# Mutating a minibinder against a Kurthia acetyltransferase domain protein

The binder covers a patch of an acetyltransferase domain protein from Kurthia that is made of short strands, their adjoining loops and one face of a glutamate-rich helix. Every structure and binding outcome described here is a computational prediction, not a measurement.

Target sequence: MIIVHTENEELIVELMHEAFKEYMNPPSSAIMETERDVKKALARGQKAIVGLNNEGPVAMARYEIKEGTLTFSRVSVLPTQRGKGYAKKLVAHLENIAKQQSVQWIACDVRANESRNVHLYESYGMHIESTFETTNLLGHQMPVVHMKKKVQAQVESYAVQS

Starting binder, 86 residues: MTEEEYDKVLEKIVNRLSKIMLKIYRKDPNELDDEFLKKLLEEVPDEADRKFVKKFIKMRREGKGGFGFGSFIEILEELIEEALKK

A model of the two together, with the target as the first chain:
């Protein structure tokens, strides 16, 4: 899988909606996010990466860097492309971005009832730091876990060149 | 060519062609007929981009990876090479 940045809100929304449309307990707020919403987020400094394979664009993630933390969200893999390790490859790429920018932490928020995603991120080396409540699309409180991993600094620096 | 230079060219192409790729992706392969292709190419003025679109549609219609011409990555690499020669 080849991973590149994209600013195309149409591509971002299509991959996001396709990946999240199967969430029904309750529906994900991702399906309500529009191209205009994504365009505004990009204008505020959010970024997105897209993964490509021999069938085309198949995976996406969004991220922001604030106060020493890269927070990623909306990790999206097309349903027909799951089981190929693409979610982990996206997160690994985001950690490399964090290393290159000397960011101390990579983090995400995951619904507590999405145990597969929690276990996926734990297997990547992230840990649950805290739990908080948010309001779901049905108006009910829903527990969310804040997960993070300390980013190791690049081990070797080359000599500074003028 | 370095990986960084390759990736930058790839980003430009993906961003330029993403609307077209989405239109093709949204269709089942049996809906990618000649009428659809003709309408799609009206949005694609560049000759190299038109060749890419035609190959991508052909690959999608055939549904076969790996054994024939035209994996998405191979077709995309051809477009990247054309862009670099200009």
């Amino acid at each position: 899988m080849i991973i590149v940045h994209t600013e195309n809100e149409e591509l971002i929304v299509e991959l996001m909606h396709e990946a999240f449309k199967e969430y029904m307990n309750p529906p994900s707020s991702a399906i309500m996010e529009t191209e205009r919403d994504v365009k505004k987020a990009l204008a505020r400094g959010q970024k997105a990466i897209v993964g490509l394979n021999n069938e085309g664009p198949v995976a996406m993630a969004r991220y922001e860097i604030k106060e020493g933390t890269l927070t990623f969200s909306r990790v999206s893999v097309l349903p027909t492309q799951r089981g190929k390790g693409y979610a982990k490859k996206l997160v690994a790429h985001l950690e490399n971005i964090a290393k290159q920018q000397s960011v101390q932490w990579i983090a995400c928020d995951v619904r507590a009832n999405e145990s597969r995603n929690v276990h996926l991120y734990e297997s990547y080396g992230m840990h649950i730091e805290s739990t908080f409540e948010t309001t779901n699309l049905l108006g009910h409180q829903m527990p969310v876990v804040h997960m993070k991993k300390k980013v190791q600094a690049q081990v070797e620096s080359y000599a500074v060149q003028s | 060519m370095t990986e960084e230079e390759y990736d930058k060219v790839l980003e430009k192409i993906v961003n330029r062609l993403s609307k077209i790729m989405l239109k093709i992706y949204r269709k089942d392969p049996n809906e990618l007929d000649d009428e659809f292709l003709k309408k799609l190419l009206e949005e694609v003025p560049d000759e190299a981009d038109r060749k890419f679109v035609k190959k991508f549609i052909k690959m999608r219609r055939e549904g076969k990876g790996g054994f024939g011409f035209g994996s998405f990555i191979e077709i995309l690499e051809e477009l990247i090479e054309e862009a670099l020669k200009k």

Each trial makes one or more mutations in the incumbent, the best design so far, and is compared with it. Mutations always refer to the binder.

## Trial 1: Y25V/S71T

What happens with Y25V in helix 1 and S71T in a loop?

Prediction: Binding is essentially unchanged, and the starting design remains the incumbent. Valine loses the tyrosine's contact with target L78, while threonine keeps serine's hydrogen bond to target N54. Two other hydrogen bonds, to target T6 and N54, disappear without evident cost.

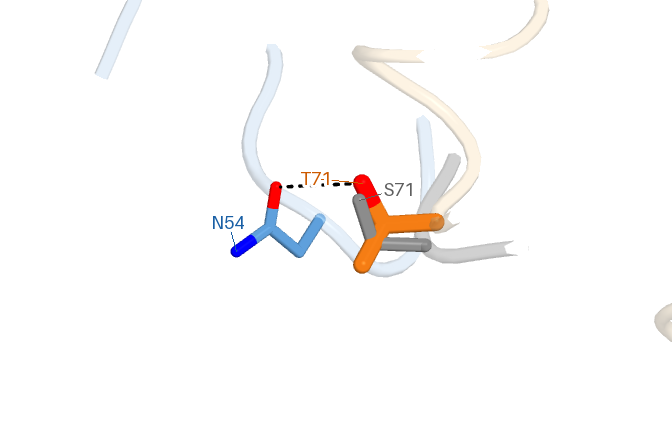
S71T beside target N54, with the old side chain gray, the new one orange and the target blue. These views use one predicted model apiece and draw its polar contacts as dashes; the discussion ignores those that don't recur across predictions.

## Trial 2: L10Y/E11A

How does the binder fare with L10Y/E11A in helix 1?

Prediction: The pair is expected to hurt and is dropped. Both original residues rest against target V4, and binder E11 also meets target H5. The variant has no reliable pose, and the added bulk and the shortened side chain cannot be judged separately.

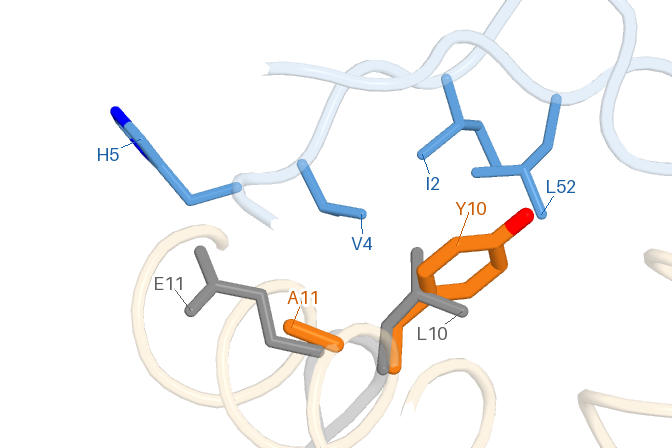
L10Y/E11A laid onto the earlier design's pose, near target I2, V4, H5 and L52.

## Trial 3: E11S/L22K

What follows from E11S/L22K, both in helix 1?

Prediction: By the model, this variant is less likely to bind, so it is discarded. No dependable pose emerges. Binder L22 lay against target E10, L11 and E14. Lysine might suit the glutamates but would put a charge beside the leucine. Either mutation could be responsible.

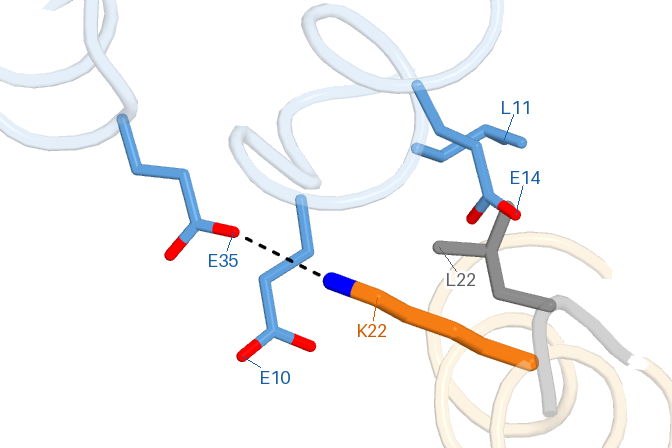
L22K with target E10, L11, E14 and E35.

## Trial 4: I73V

Does I73V in helix 4 make a difference?

Prediction: It is expected to hurt, and isoleucine stays. Binder I73 fits against target I2, N53 and N54, whereas the valine variant cannot be placed with confidence. Being one carbon smaller, valine may underfill this spot.

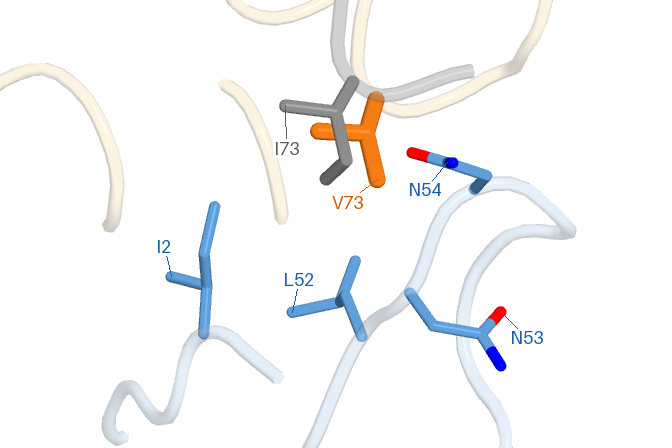
I73V among target I2, L52, N53 and N54.

## Trial 5: E11D

What does E11D do in helix 1?

Prediction: The binder becomes less likely to bind, by the model, and the mutation is rejected. Glutamate lay along target V4 and H5; with aspartate the pose is uncertain. The charge is the same, so aspartate's poorer helix propensity or the placement of its carboxylate may be the cause.

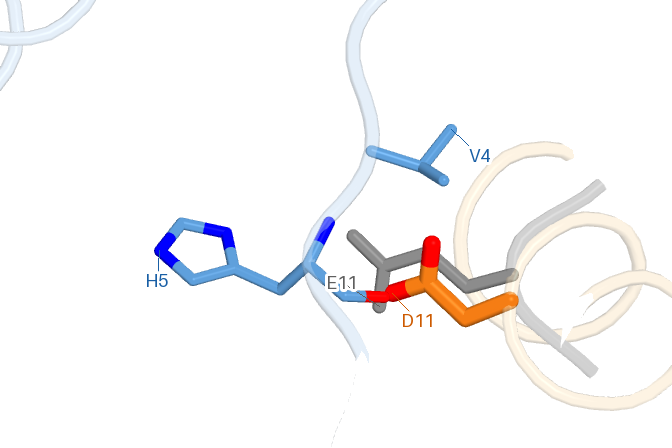
E11D next to target V4 and H5.

## Trial 6: M59V

How does M59V in helix 3 turn out?

Prediction: It neither helps nor hurts, and the incumbent stands. Methionine only grazes target N54 and valine makes no lasting contact, which suggests there is little to lose here.

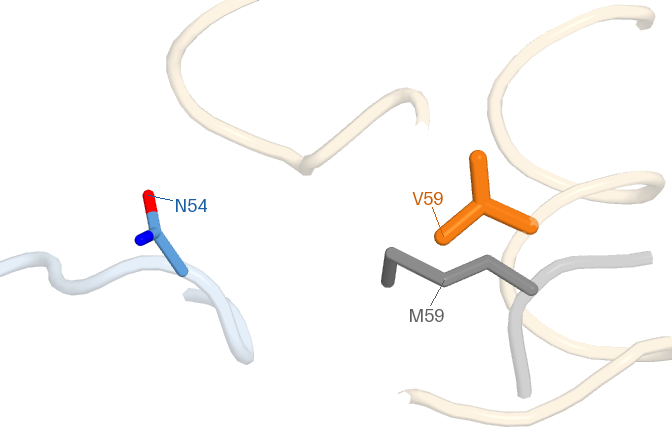
M59V and target N54.

## Trial 7: S18G/I73L

What comes of S18G in helix 1 with I73L in helix 4?

Prediction: Together they are expected to help, and this variant becomes the incumbent. Glycine gives up serine's hydrogen bond to target N8 and only brushes target N8, L11 and P57. Leucine keeps isoleucine's contacts with target I2, N53 and N54.

Elsewhere, binder K19 and R26 gain salt bridges to target E35 and E18, while contacts with target E10 and L78 and a hydrogen bond to target N54 are lost. Helix 1 may settle differently, but neither mutation can be credited alone.

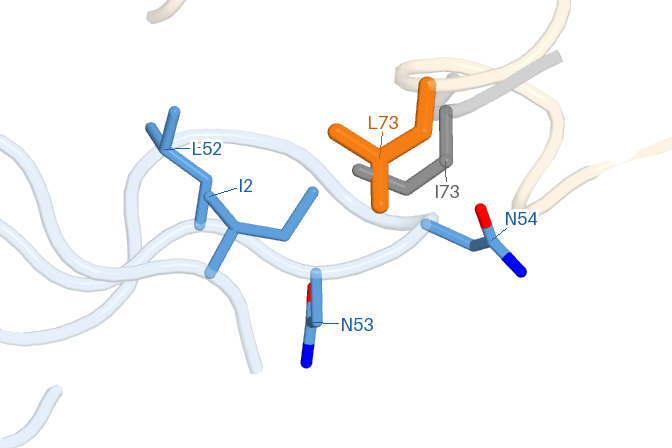
I73L among target I2, L52, N53 and N54.

## Trial 8: Y25R/F72Y

How do Y25R in helix 1 and F72Y in helix 4 perform together?

Prediction: The combination is expected to hurt and is not kept. Binder Y25 now leans on target E55; arginine does too, adding a hydrogen bond to its backbone. Binder F72 spans target N54, E55, G56 and P57, but tyrosine keeps only E55 and G56 and loses the backbone hydrogen bond to N54. Its hydroxyl may fit this loop poorly.

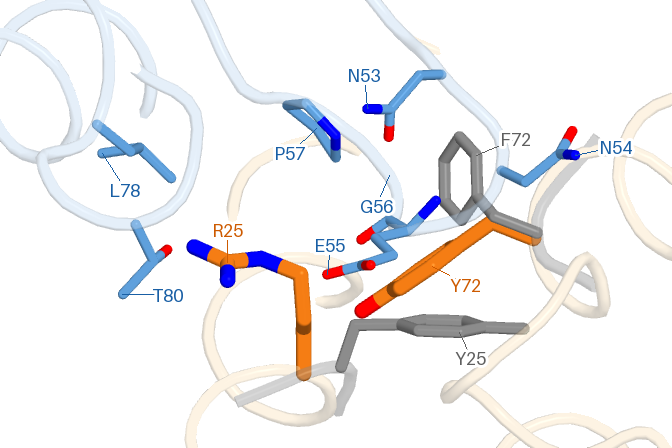
F72Y and Y25R with target N53, N54, E55, G56, P57, L78 and T80.

## Trial 9: V14N/F72I

What is the effect of V14N in helix 1 with F72I in helix 4?

Prediction: By the model, the variant is far less likely to bind, and it is set aside. It finds no convincing pose. Asparagine puts a polar amide where valine met the nonpolar target V4 and L52, and isoleucine removes the flat ring from the target's N54–P57 stretch. Either could account for the loss.

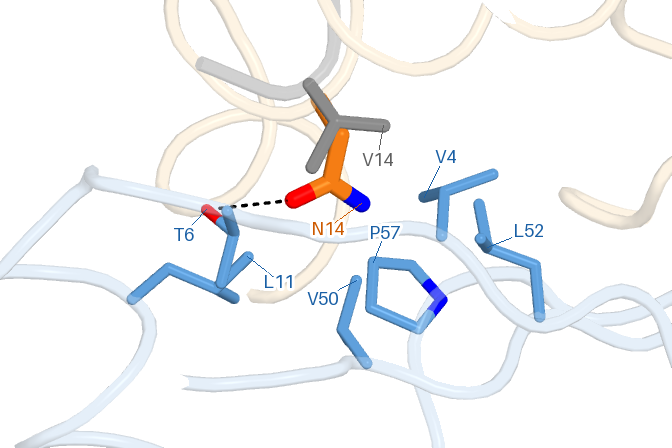
V14N with target V4, T6, L11, V50, L52 and P57.

## Trial 10: Y25R

What does Y25R in helix 1 do alone?

Prediction: It is expected to help greatly, and the incumbent now carries S18G/Y25R/I73L. Where tyrosine rested on target E55, arginine forms a salt bridge with target E18, plausibly because its long, positive side chain suits the acidic helix. Binder M21 gains target P57 and binder L73 gains target L52, although binder E11 and V14 lose some strand contacts. The contrast with trial 8 points to F72Y as the liability there.

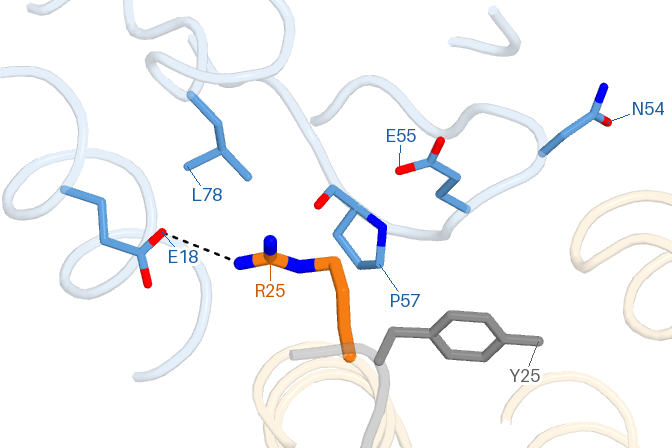
Y25R with target E18, N54, E55, P57 and L78.

## Trial 11: L22K/M59L

Where does L22K in helix 1 with M59L in helix 3 lead?

Prediction: This pair is expected to hurt badly and is discarded. Binder L22 sat against target L11 and E14, binder M59 hardly reached target N54, and the variant has no trustworthy pose. Lysine is the likelier cause, since both variants containing it fare poorly, but it is never tested alone.

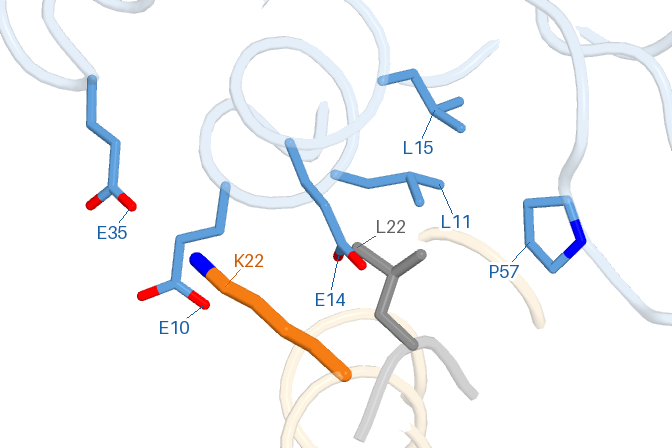
L22K with target E10, L11, E14, L15, E35 and P57.

## Trial 12: E11Q

Does E11Q in helix 1 change anything?

Prediction: The model finds binding about as likely as before, so the incumbent stays. Glutamine keeps the contact with target H5 and removes a negative charge near target E7. That repulsion apparently costs little.

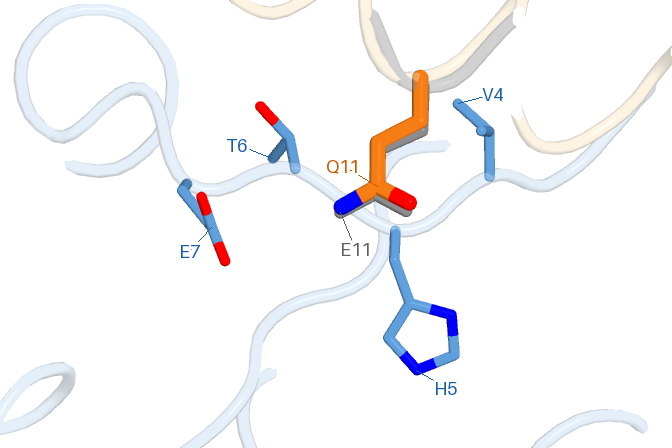
E11Q beside target V4, H5, T6 and E7.

## Trial 13: N15F

What happens with N15F in helix 1?

Prediction: No real change is expected, and asparagine is retained. Its hydrogen bonds to target T6 and the E7 backbone give way to ring packing on target E7 and N8, while the binder's backbone still bonds to target N8. The new packing may offset the lost polar contacts.

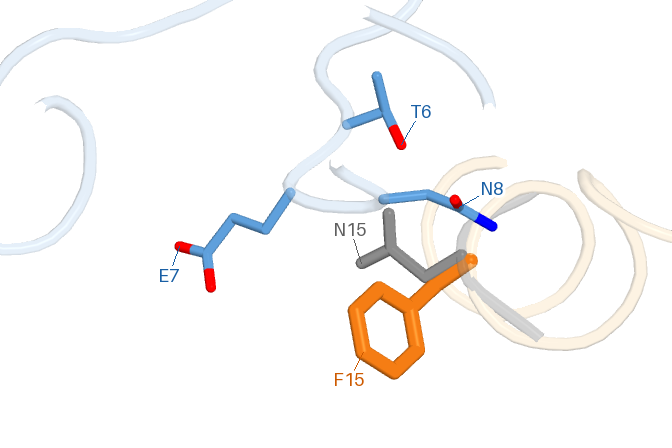
N15F beside target T6, E7 and N8.

## Trial 14: E11S

How does E11S in helix 1 fare alone?

Prediction: The outcome is about level, leaving the incumbent in place. Serine trades packing on target H5 for a hydrogen bond to its backbone. Neither length nor charge seems essential here. This also casts suspicion on L22K in trial 3, although that trial used an earlier incumbent.

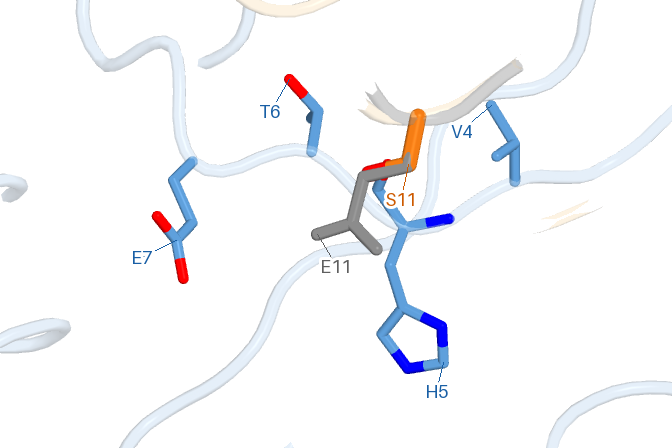
E11S beside target V4, H5, T6 and E7.

## Trial 15: R25F/S71Q

What results from R25F in helix 1 with S71Q in the loop?

Prediction: Binding is far less likely, by the model, and neither mutation is kept. Phenylalanine lies on target E55 and G56 instead of forming a salt bridge with target E18. Glutamine loses serine's hydrogen bond to target N54, and binder F72 slips off target N54 and E55. Losing arginine probably matters, given trial 10, but S71Q may contribute.

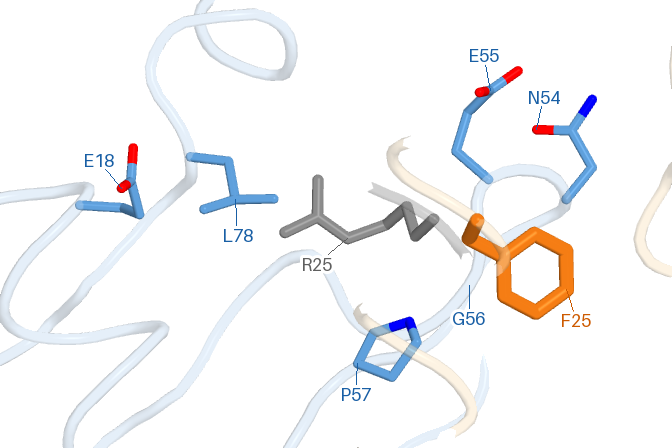
R25F with target E18, N54, E55, G56, P57 and L78.

## Trial 16: E11F/L73V

What about E11F in helix 1 with L73V in helix 4?

Prediction: These are expected to hurt, so the incumbent holds. Phenylalanine extends the contact at target H5 to T6 and E7. Valine keeps target I2 and N53 but loses L52 and N54. That fits the underfilling suggested by trial 4, though E11F is not tested separately.

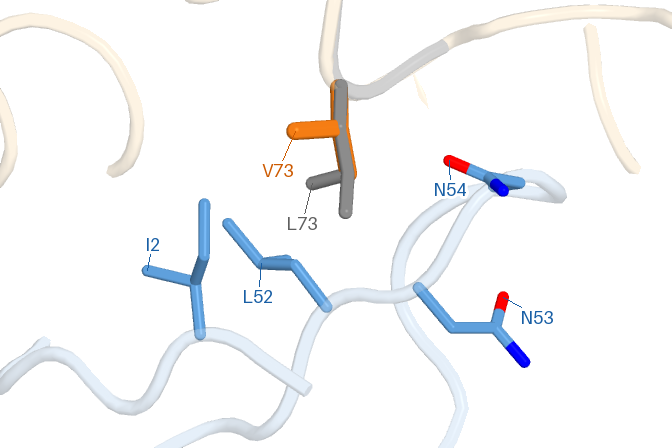
L73V among target I2, L52, N53 and N54.

## The best design

The best design is S18G/Y25R/I73L, from trial 10. It has a confidently modelled interface and is predicted to be far more likely to bind than the start.

Final sequence: MTEEEYDKVLEKIVNRLGKIMLKIRRKDPNELDDEFLKKLLEEVPDEADRKFVKKFIKMRREGKGGFGFGSFLEILEELIEEALKK

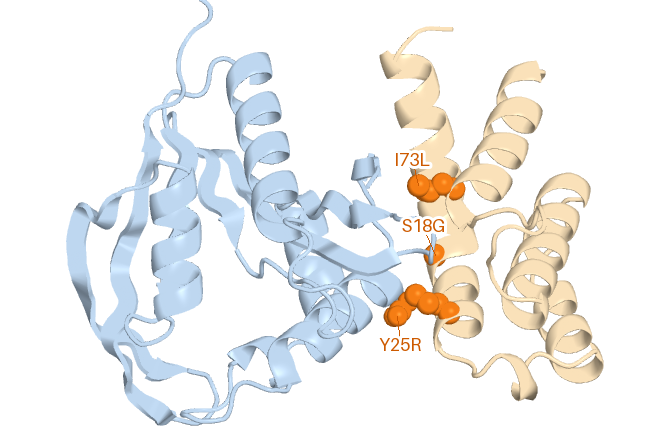
The final complex, with the target pale blue, the binder pale orange and the side chains that differ from the start as orange spheres.

## What this target wants

Along the target's acidic helix, the predictions favor long, positive side chains. Binder R25, the clearest single gain, pairs with target E18, while binder R26 and K19 pair with target E14 and E10. Binder position 22 also touches target L11 and appears better left as leucine than changed to lysine.

On the strands and loop, the predictions favor well-fitted nonpolar residues: phenylalanine at binder position 72 against target L52 and N54–G56, and leucine at 73 against target I2, L52, N53 and N54. That leucine is supported only jointly with glycine at 18. Serine or threonine at binder position 71 can hydrogen-bond to target N54.

Binder positions 11, 15 and 59 tolerate some substitutions without predicted gain. The predictions argue against aspartate at 11, valine at 73 and tyrosine at 72, and, less certainly, against L10Y, V14N, F72I and R25F, which appear only in pairs.